The target is an ATP-binding protein from a Poribacteria bacterium, possibly just one domain of it. The site is a mostly helical surface mixing hydrophobic and charged side chains, and the binder is a 71-residue minibinder that meets it with two helices.

Target sequence: MAEKNSQIIKLEIPSSMDFVYLLDAVITEILQQMGFDGDTTDQVNLAVIEAGTNAIKHGNREESQKRAYFDFIMYPEELVVIVQDEGEGFDARTTEDPLNPENLFNSSGRGLFLMEACMDSVDFSQNGTVVTMTKNITS

Starting binder: MTKEEQKEKADELFAWFKERLRERYDYFMKHENKPGQKEILKERQERAAKWLDEKKEEYKKEIDEKFEKLQ

Predicted complex (target, then binder):
Amino acid sequence: MAEKNSQIIKLEIPSSMDFVYLLDAVITEILQQMGFDGDTTDQVNLAVIEAGTNAIKHGNREESQKRAYFDFIMYPEELVVIVQDEGEGFDARTTEDPLNPENLFNSSGRGLFLMEACMDSVDFSQNGTVVTMTKNITS
Amino acid sequence: MTKEEQKEKADELFAWFKERLRERYDYFMKHENKPGQKEILKERQERAAKWLDEKKEEYKKEIDEKFEKLQ
Repeated sequence: MAEKNSQIIKLEIPSSMDFVYLLDAVITEILQQMGFDGDTTDQVNLAVIEAGTNAIKHGNREESQKRAYFDFIMYPEELVVIVQDEGEGFDARTTEDPLNPENLFNSSGRGLFLMEACMDSVDFSQNGTVVTMTKNITS
Repeated sequence: MTKEEQKEKADELFAWFKERLRERYDYFMKHENKPGQKEILKERQERAAKWLDEKKEEYKKEIDEKFEKLQ
């Protein structure tokens, strides 16, 4: 059975768009150190910044007491990114198919479309307050 | 919804993605103090915008294929 050796980096930032540049700096450096190519680095960056922006603006509504949380789990051939907010969330089970063209005109469907275009998997949990994304280095 | 209407919605969706892309890079540029790094940010933004254009065309092709199967 495969051994799950990983390094975990945790980032916690205030709920303000003024700090998103730090998320960008951290994810960009992680991707470079893991050896992702430039195109894949750009794609993962798009998805992670989208998820972070959603956590700050839509989840936490930029409330000063709330924070956005990021776990970067670095496996030998895969990156897992977990983004968590302290918002009210949404019930993913009641959300219409986000890839249905009619649903792409709300912010949750648009963000999911972008993240799924960039990443190998995207999963929402805890009533939409947690998104888990994965990207294989060889994809 | 017609094929043409879905393609128009795709144009609107990807225009929205490009506007969000512009907004995020405005935030990155606001906090970048090193001139060489500002040029790197501009290059990243341009590459991401090109990728979005490519994905829009792929999505439009999927729309075309969907309607071909219905006929």

None of these binders has been made or tested, so all structures and binding effects are predictions. Each variant is compared with its parent, the best design so far.

## Variant 1: H31N

Binder H31, in helix 1, hydrogen bonds to the backbone of target D18 and lies against D18 and Y21. H31N is predicted to make the binder looser than the parent. Asparagine keeps no steady contact, and binder F28 loses target Y21. The smaller amide probably cannot replace a ring that both packs and hydrogen bonds.

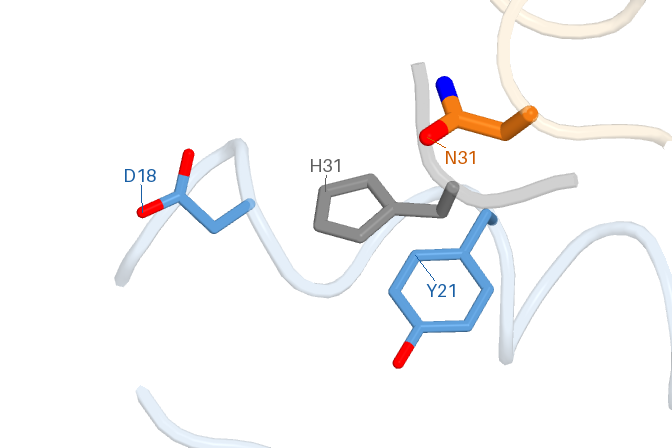
H31N beside target D18 and Y21, with the old side chain gray, the new one orange and target residues blue. Here and below, any dashes link polar atoms that lie close in one sampled model; the text counts only contacts that most of the models share.

## Variant 2: F14I

Binder F14, also in helix 1, rests against target F113. The F14I variant shows poorer predicted binding. Isoleucine only grazes F113, and a new contact between binder M1 and target P101 does not compensate. The shorter, branched side chain seems to lack the necessary reach.

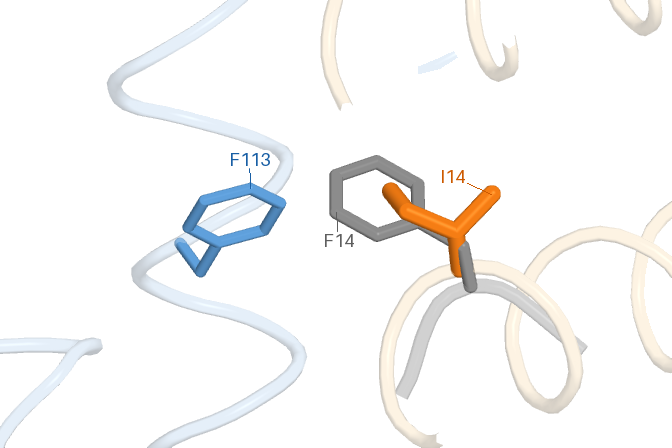
F14I with target F113.

## Variant 3: L13W

Next door, binder L13 contacts target R110 and F113. In the model, the L13W variant binds less strongly. Tryptophan keeps both partners and adds target L104, F105 and G109, while binder H31 loses target Y21. The contacts don't readily explain the result, but touching more residues need not mean fitting better.

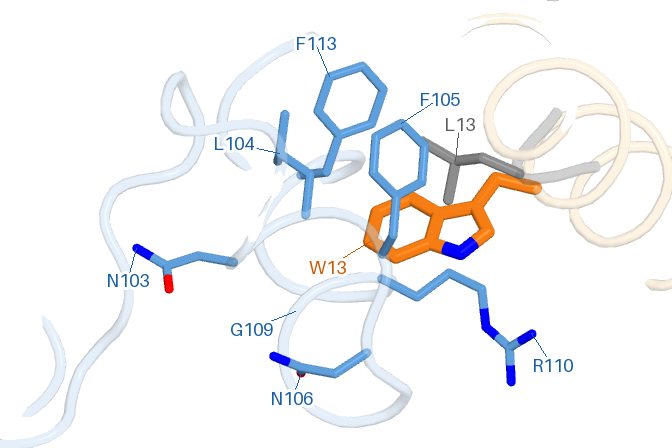
L13W near target L104, F105, G109, R110 and F113.

## Variant 4: F14L

This substitution puts leucine in place of the binder ring that meets target F113. Carrying F14L, the binder is expected to bind worse than the parent. Leucine makes no lasting contact, although binder M1 gains target P101 and binder Y27 hydrogen bonds to the backbone of target M17. Hydrophobicity alone apparently isn't enough at position 14.

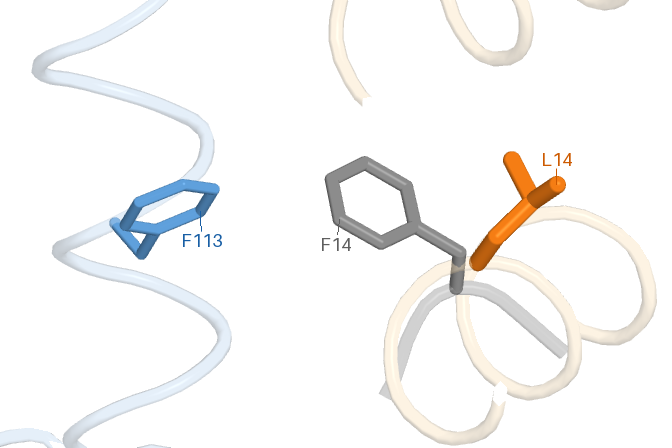
F14L with target F113.

## Variant 5: R47K

Binder R47, in helix 2, forms a salt bridge with target D42. R47K is predicted to make a far looser binder. The complex no longer has a reliable modelled arrangement, so its contacts can't be interpreted. Lysine keeps the charge, which suggests that arginine's length or its two-pronged grip on a carboxylate matters.

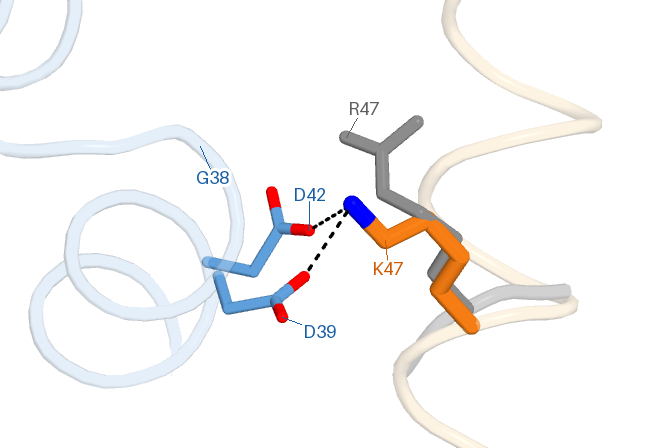
R47K near target G38, D39 and D42.

## Variant 6: F14D

Here aspartate replaces binder F14, the partner of target F113. The F14D variant shows much poorer predicted binding. Aspartate has no stable contact, and binder F17 loses target R110, which forms a salt bridge with binder E12. Binder R20 also ends up near the like-charged target K57. Placing a charge by a hydrophobic patch probably compounds the loss of the ring.

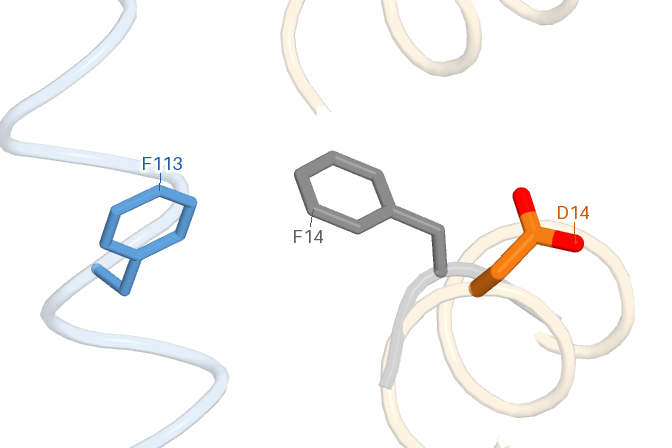
F14D with target F113.

## Variant 7: K9F/F28L

In helix 1, binder K9 touches target F105, and binder F28 covers target V20, Y21, D24 and I49. The K9F/F28L variant is modelled to bind more strongly and becomes the parent.

F9 contacts target P101, L104 and F105, while L28 keeps Y21 and D24. Binder M1 and Q6 also reach target P101, and binder Y59 hydrogen bonds to the backbone of target P98, though binder L13 loses target F113. An aromatic ring plausibly suits the nonpolar patch better than lysine, but neither substitution is tried alone, so the credit can't be assigned.

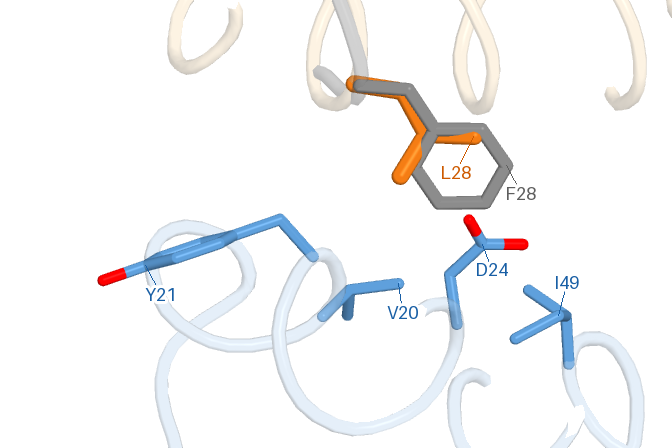
F28L with target V20, Y21, D24 and I49.

## Variant 8: R20E/L52I

Binder R20 forms a salt bridge with target E50 and hydrogen bonds to N54, while binder L52, in helix 2, just brushes target L114. Carrying R20E/L52I, the binder is predicted to bind worse than the parent. E20 sits near the like-charged E50, and I52 has no steady partner. Binder W16 loses target S107, and binder R24 loses target L46. Repulsion may contribute, but the pair doesn't isolate it.

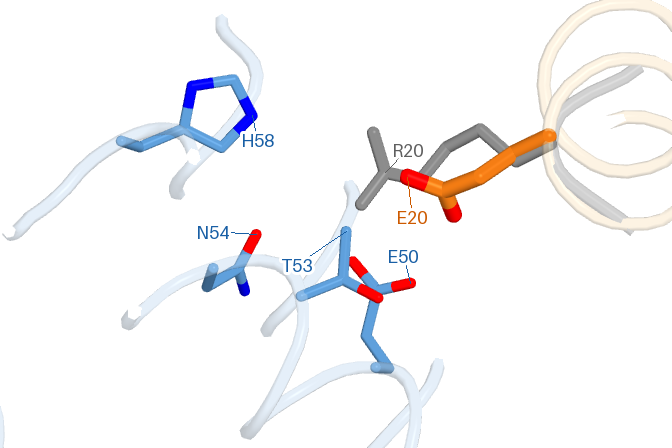
R20E near target E50, T53, N54 and H58.

## Variant 9: L13R

In this parent, binder L13 lies against target R110. L13R is expected to make the binder much looser. The arginine touches target F105 instead, and binder K66 loses its hydrogen bond to the backbone of target L99. Together with L13W, this suggests that long or bulky side chains fit poorly here, and a positive charge near R110 may make matters worse.

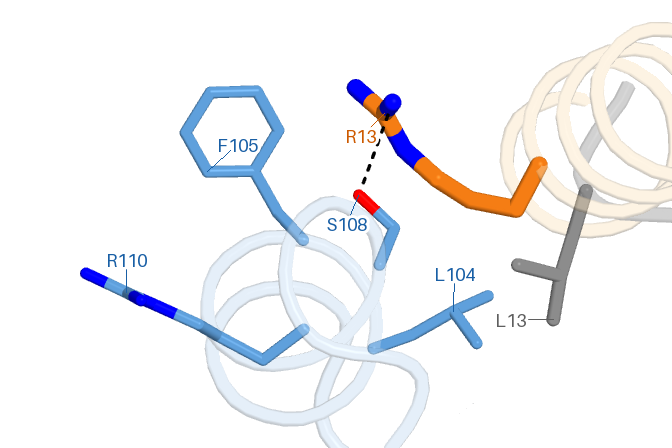
L13R near target L104, F105, S108 and R110.

## Variant 10: A48L/W51F

In helix 2, binder A48 touches target L46, and binder W51 spans target Q43, L46, L114, A117 and C118. The A48L/W51F variant shows essentially unchanged predicted binding, so the parent stays.

L48 reaches target D42, Q43 and L46, while F51 keeps Q43, A117 and C118. In helix 1, binder Y27 gains backbone hydrogen bonds to target M17 and D18, as binder K30 and H31 let go of D18. The gains and losses seem to cancel.

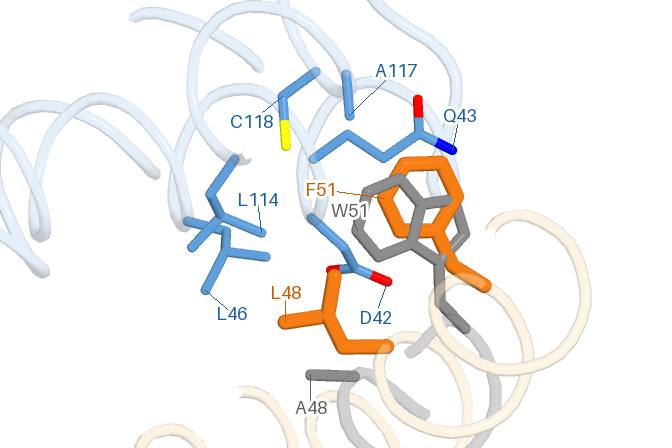
A48L/W51F with target D42, Q43, L46, L114, A117 and C118.

## Variant 11: R24Q

Binder R24, in helix 1, lies along target L46 and I49 and hydrogen bonds to the L46 backbone. The R24Q variant is computed to bind more strongly and is the new parent.

Glutamine keeps I49 and hydrogen bonds to target E50 and T53. Binder R20 gains target T53 and a hydrogen bond to H58, and binder Y27 gains target D18, while binder W51 loses target Q43. The shorter amide likely fits these polar groups better and lets its neighbors settle in.

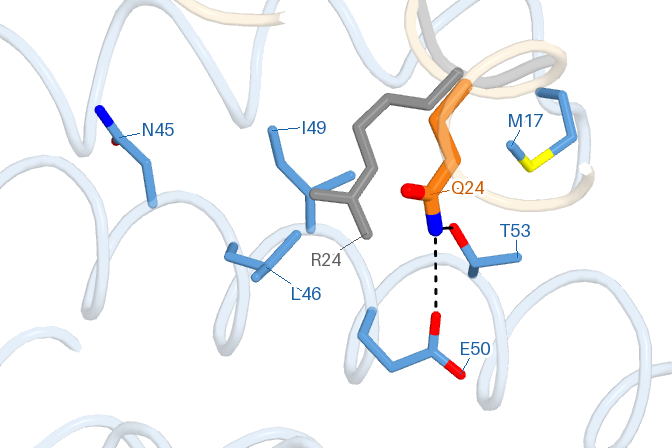
R24Q near target L46, I49, E50 and T53.

## Variant 12: Y27K

Binder Y27 now rests on target M17 and D18. Carrying Y27K, the binder is predicted to bind far worse than the parent. Lysine keeps only M17, forming no salt bridge with D18. Binder R20 loses target T53 and H58, and binder E23 loses its salt bridge to target K57. The flat ring probably helps seat this stretch of helix 1.

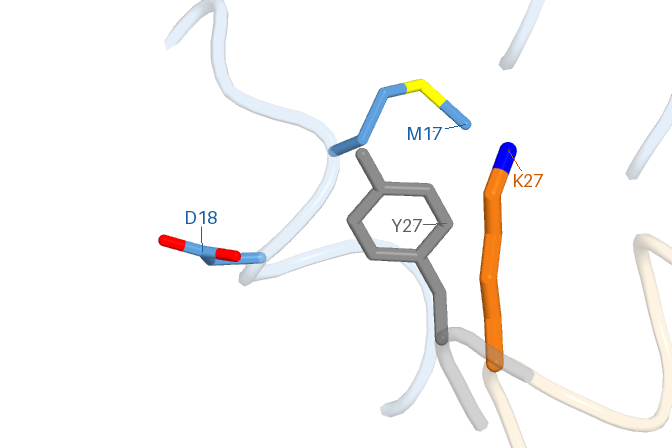
Y27K with target M17 and D18.

## Variant 13: Q24H

Binder Q24 touches target I49 and hydrogen bonds to E50 and T53. Q24H is modelled as making a far looser binder. Histidine retains I49 but neither hydrogen bond, and the contacts that binder R20 and Y27 gained with R24Q disappear. A rigid ring presumably can't put its polar atoms where glutamine does.

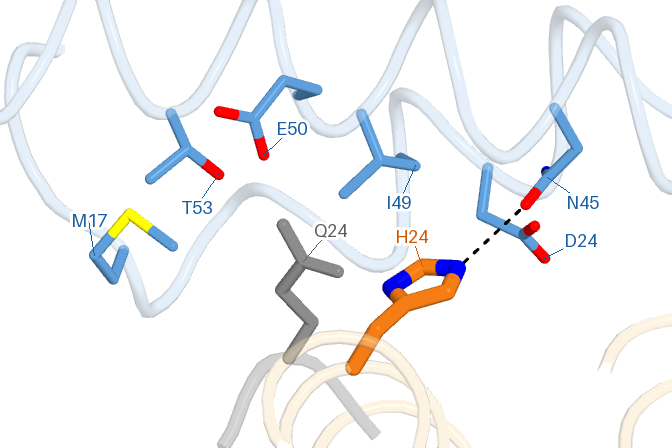
Q24H near target I49, E50 and T53.

## Variant 14: W51F/K66Y

Binder W51 contacts target L46, L114, A117 and C118, and binder K66 touches target L99 and hydrogen bonds to its backbone. The W51F/K66Y variant shows about the same predicted binding and is not carried forward.

F51 meets target Q43, L46 and C118, and binder K55 picks up target A117. Y66 has no steady contact, and binder Q6 and Y59 lose target P101 and P98, respectively. Both pairs containing W51F are neutral, hinting that a smaller aromatic is tolerated and that the K66 contact is dispensable.

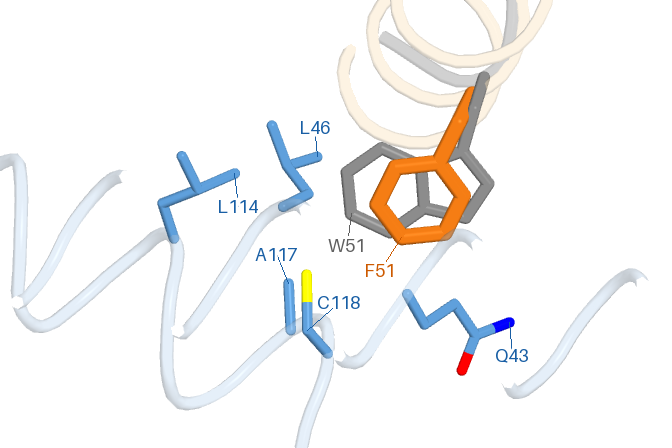
W51F with target Q43, L46, L114, A117 and C118.

## Variant 15: R20E

Binder R20 currently forms a salt bridge with target E50, touches T53 and hydrogen bonds to H58. The R20E variant is expected to bind about as strongly as the parent, which stays.

Glutamate again sits near target E50, while binder L13 regains target F113 and binder K66 loses its hydrogen bond to target L99. The contacts don't explain why a charge reversal costs so little. The earlier predicted drop with R20E/L52I could reflect L52I or the different parent, which still had R24.

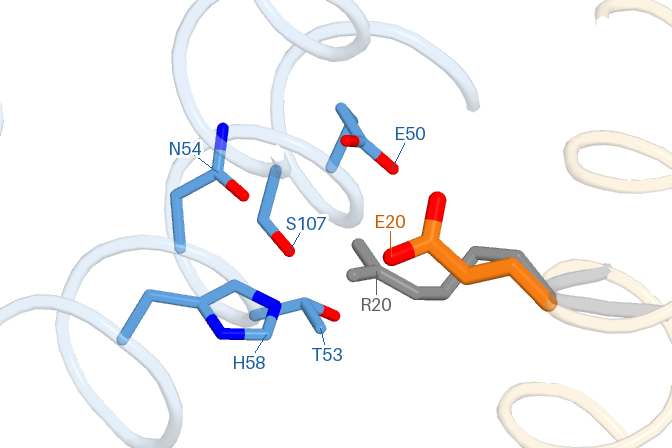
R20E near target E50, T53, N54 and H58.

## Variant 16: F14T/I63M

Binder F14 leans on target F113, while binder I63, in helix 2, only skims target L99. Carrying F14T/I63M, the binder is computed to bind worse than the parent. Neither new residue holds a contact, and binder M1, Q6 and F9 all lose target P101. Losing the ring fits the other results at position 14, though I63M may share the blame.

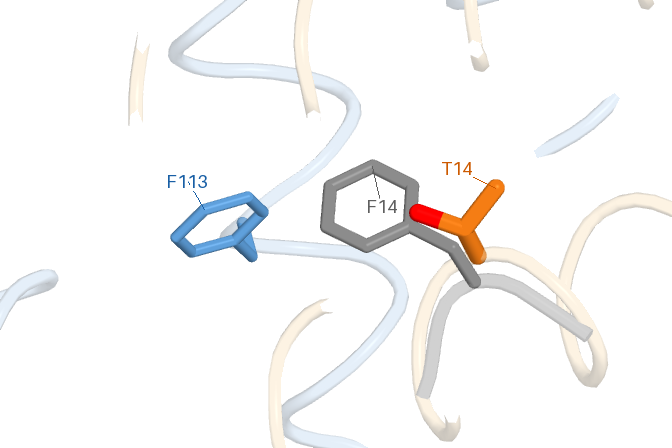
F14T with target F113.

## Variant 17: L28N

Binder L28 contacts target V20, Y21 and D24 in this parent. L28N is predicted to make the binder far looser. Asparagine keeps only D24, binder Q24 loses its hydrogen bond to target E50, and binder R20 loses target T53 and H58. Leucine and phenylalanine can both cover V20 and Y21, so the position probably needs a nonpolar side chain.

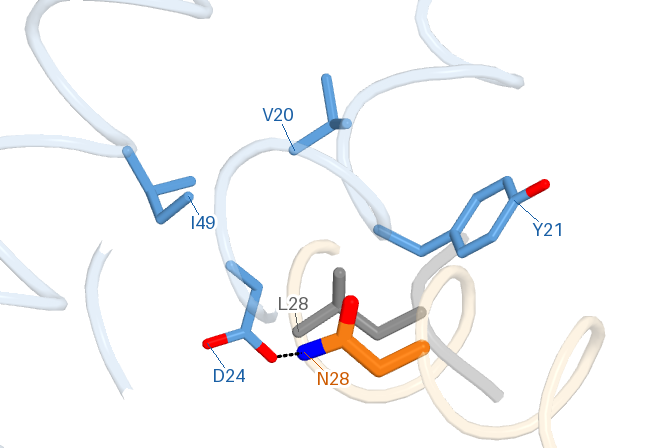
L28N with target V20, Y21, D24 and I49.

## What the target wants

The best design is variant 11, carrying K9F/R24Q/F28L. Its modelled interface is confident, and its predicted binding is far better than the starting binder's.

Final binder: MTKEEQKEFADELFAWFKERLREQYDYLMKHENKPGQKEILKERQERAAKWLDEKKEEYKKEIDEKFEKLQ

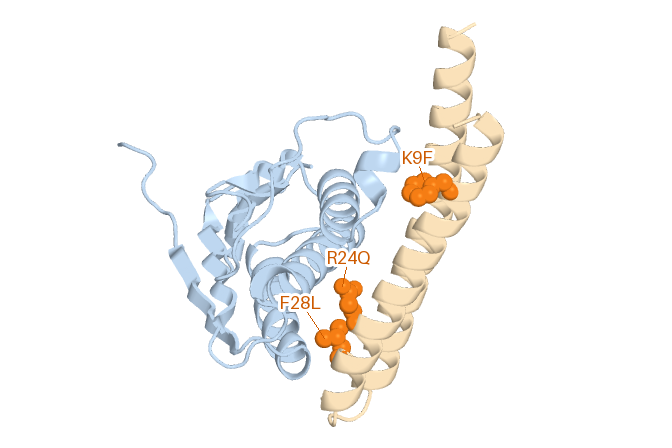
The final complex, with the target pale blue, the binder pale orange and side chains that differ from the start as orange spheres.

Along helix 1, the predictions favor phenylalanine at binder position 14 against target F113, leucine at 13 by target R110, and glutamine at 24 to hydrogen bond with target E50 and T53. Around target M17, D18, V20 and Y21, they favor binder Y27, H31 and a nonpolar residue at 28. Binder F9, against target P101, L104 and F105, is supported only jointly with L28. Binder W16 and F17 also contact target R110 but were never varied.

In helix 2, the predictions favor arginine at 47 for target D42 and accept either tryptophan or, in the pairs tried, phenylalanine at 51 near target C118. Binder positions 20 and 66 look forgiving in the final design, despite their polar contacts.

The substitutions to avoid, by these predictions, are non-aromatic residues at 14, large or positive ones at 13, histidine at 24, lysine at 27 or 47, and asparagine at 28 or 31.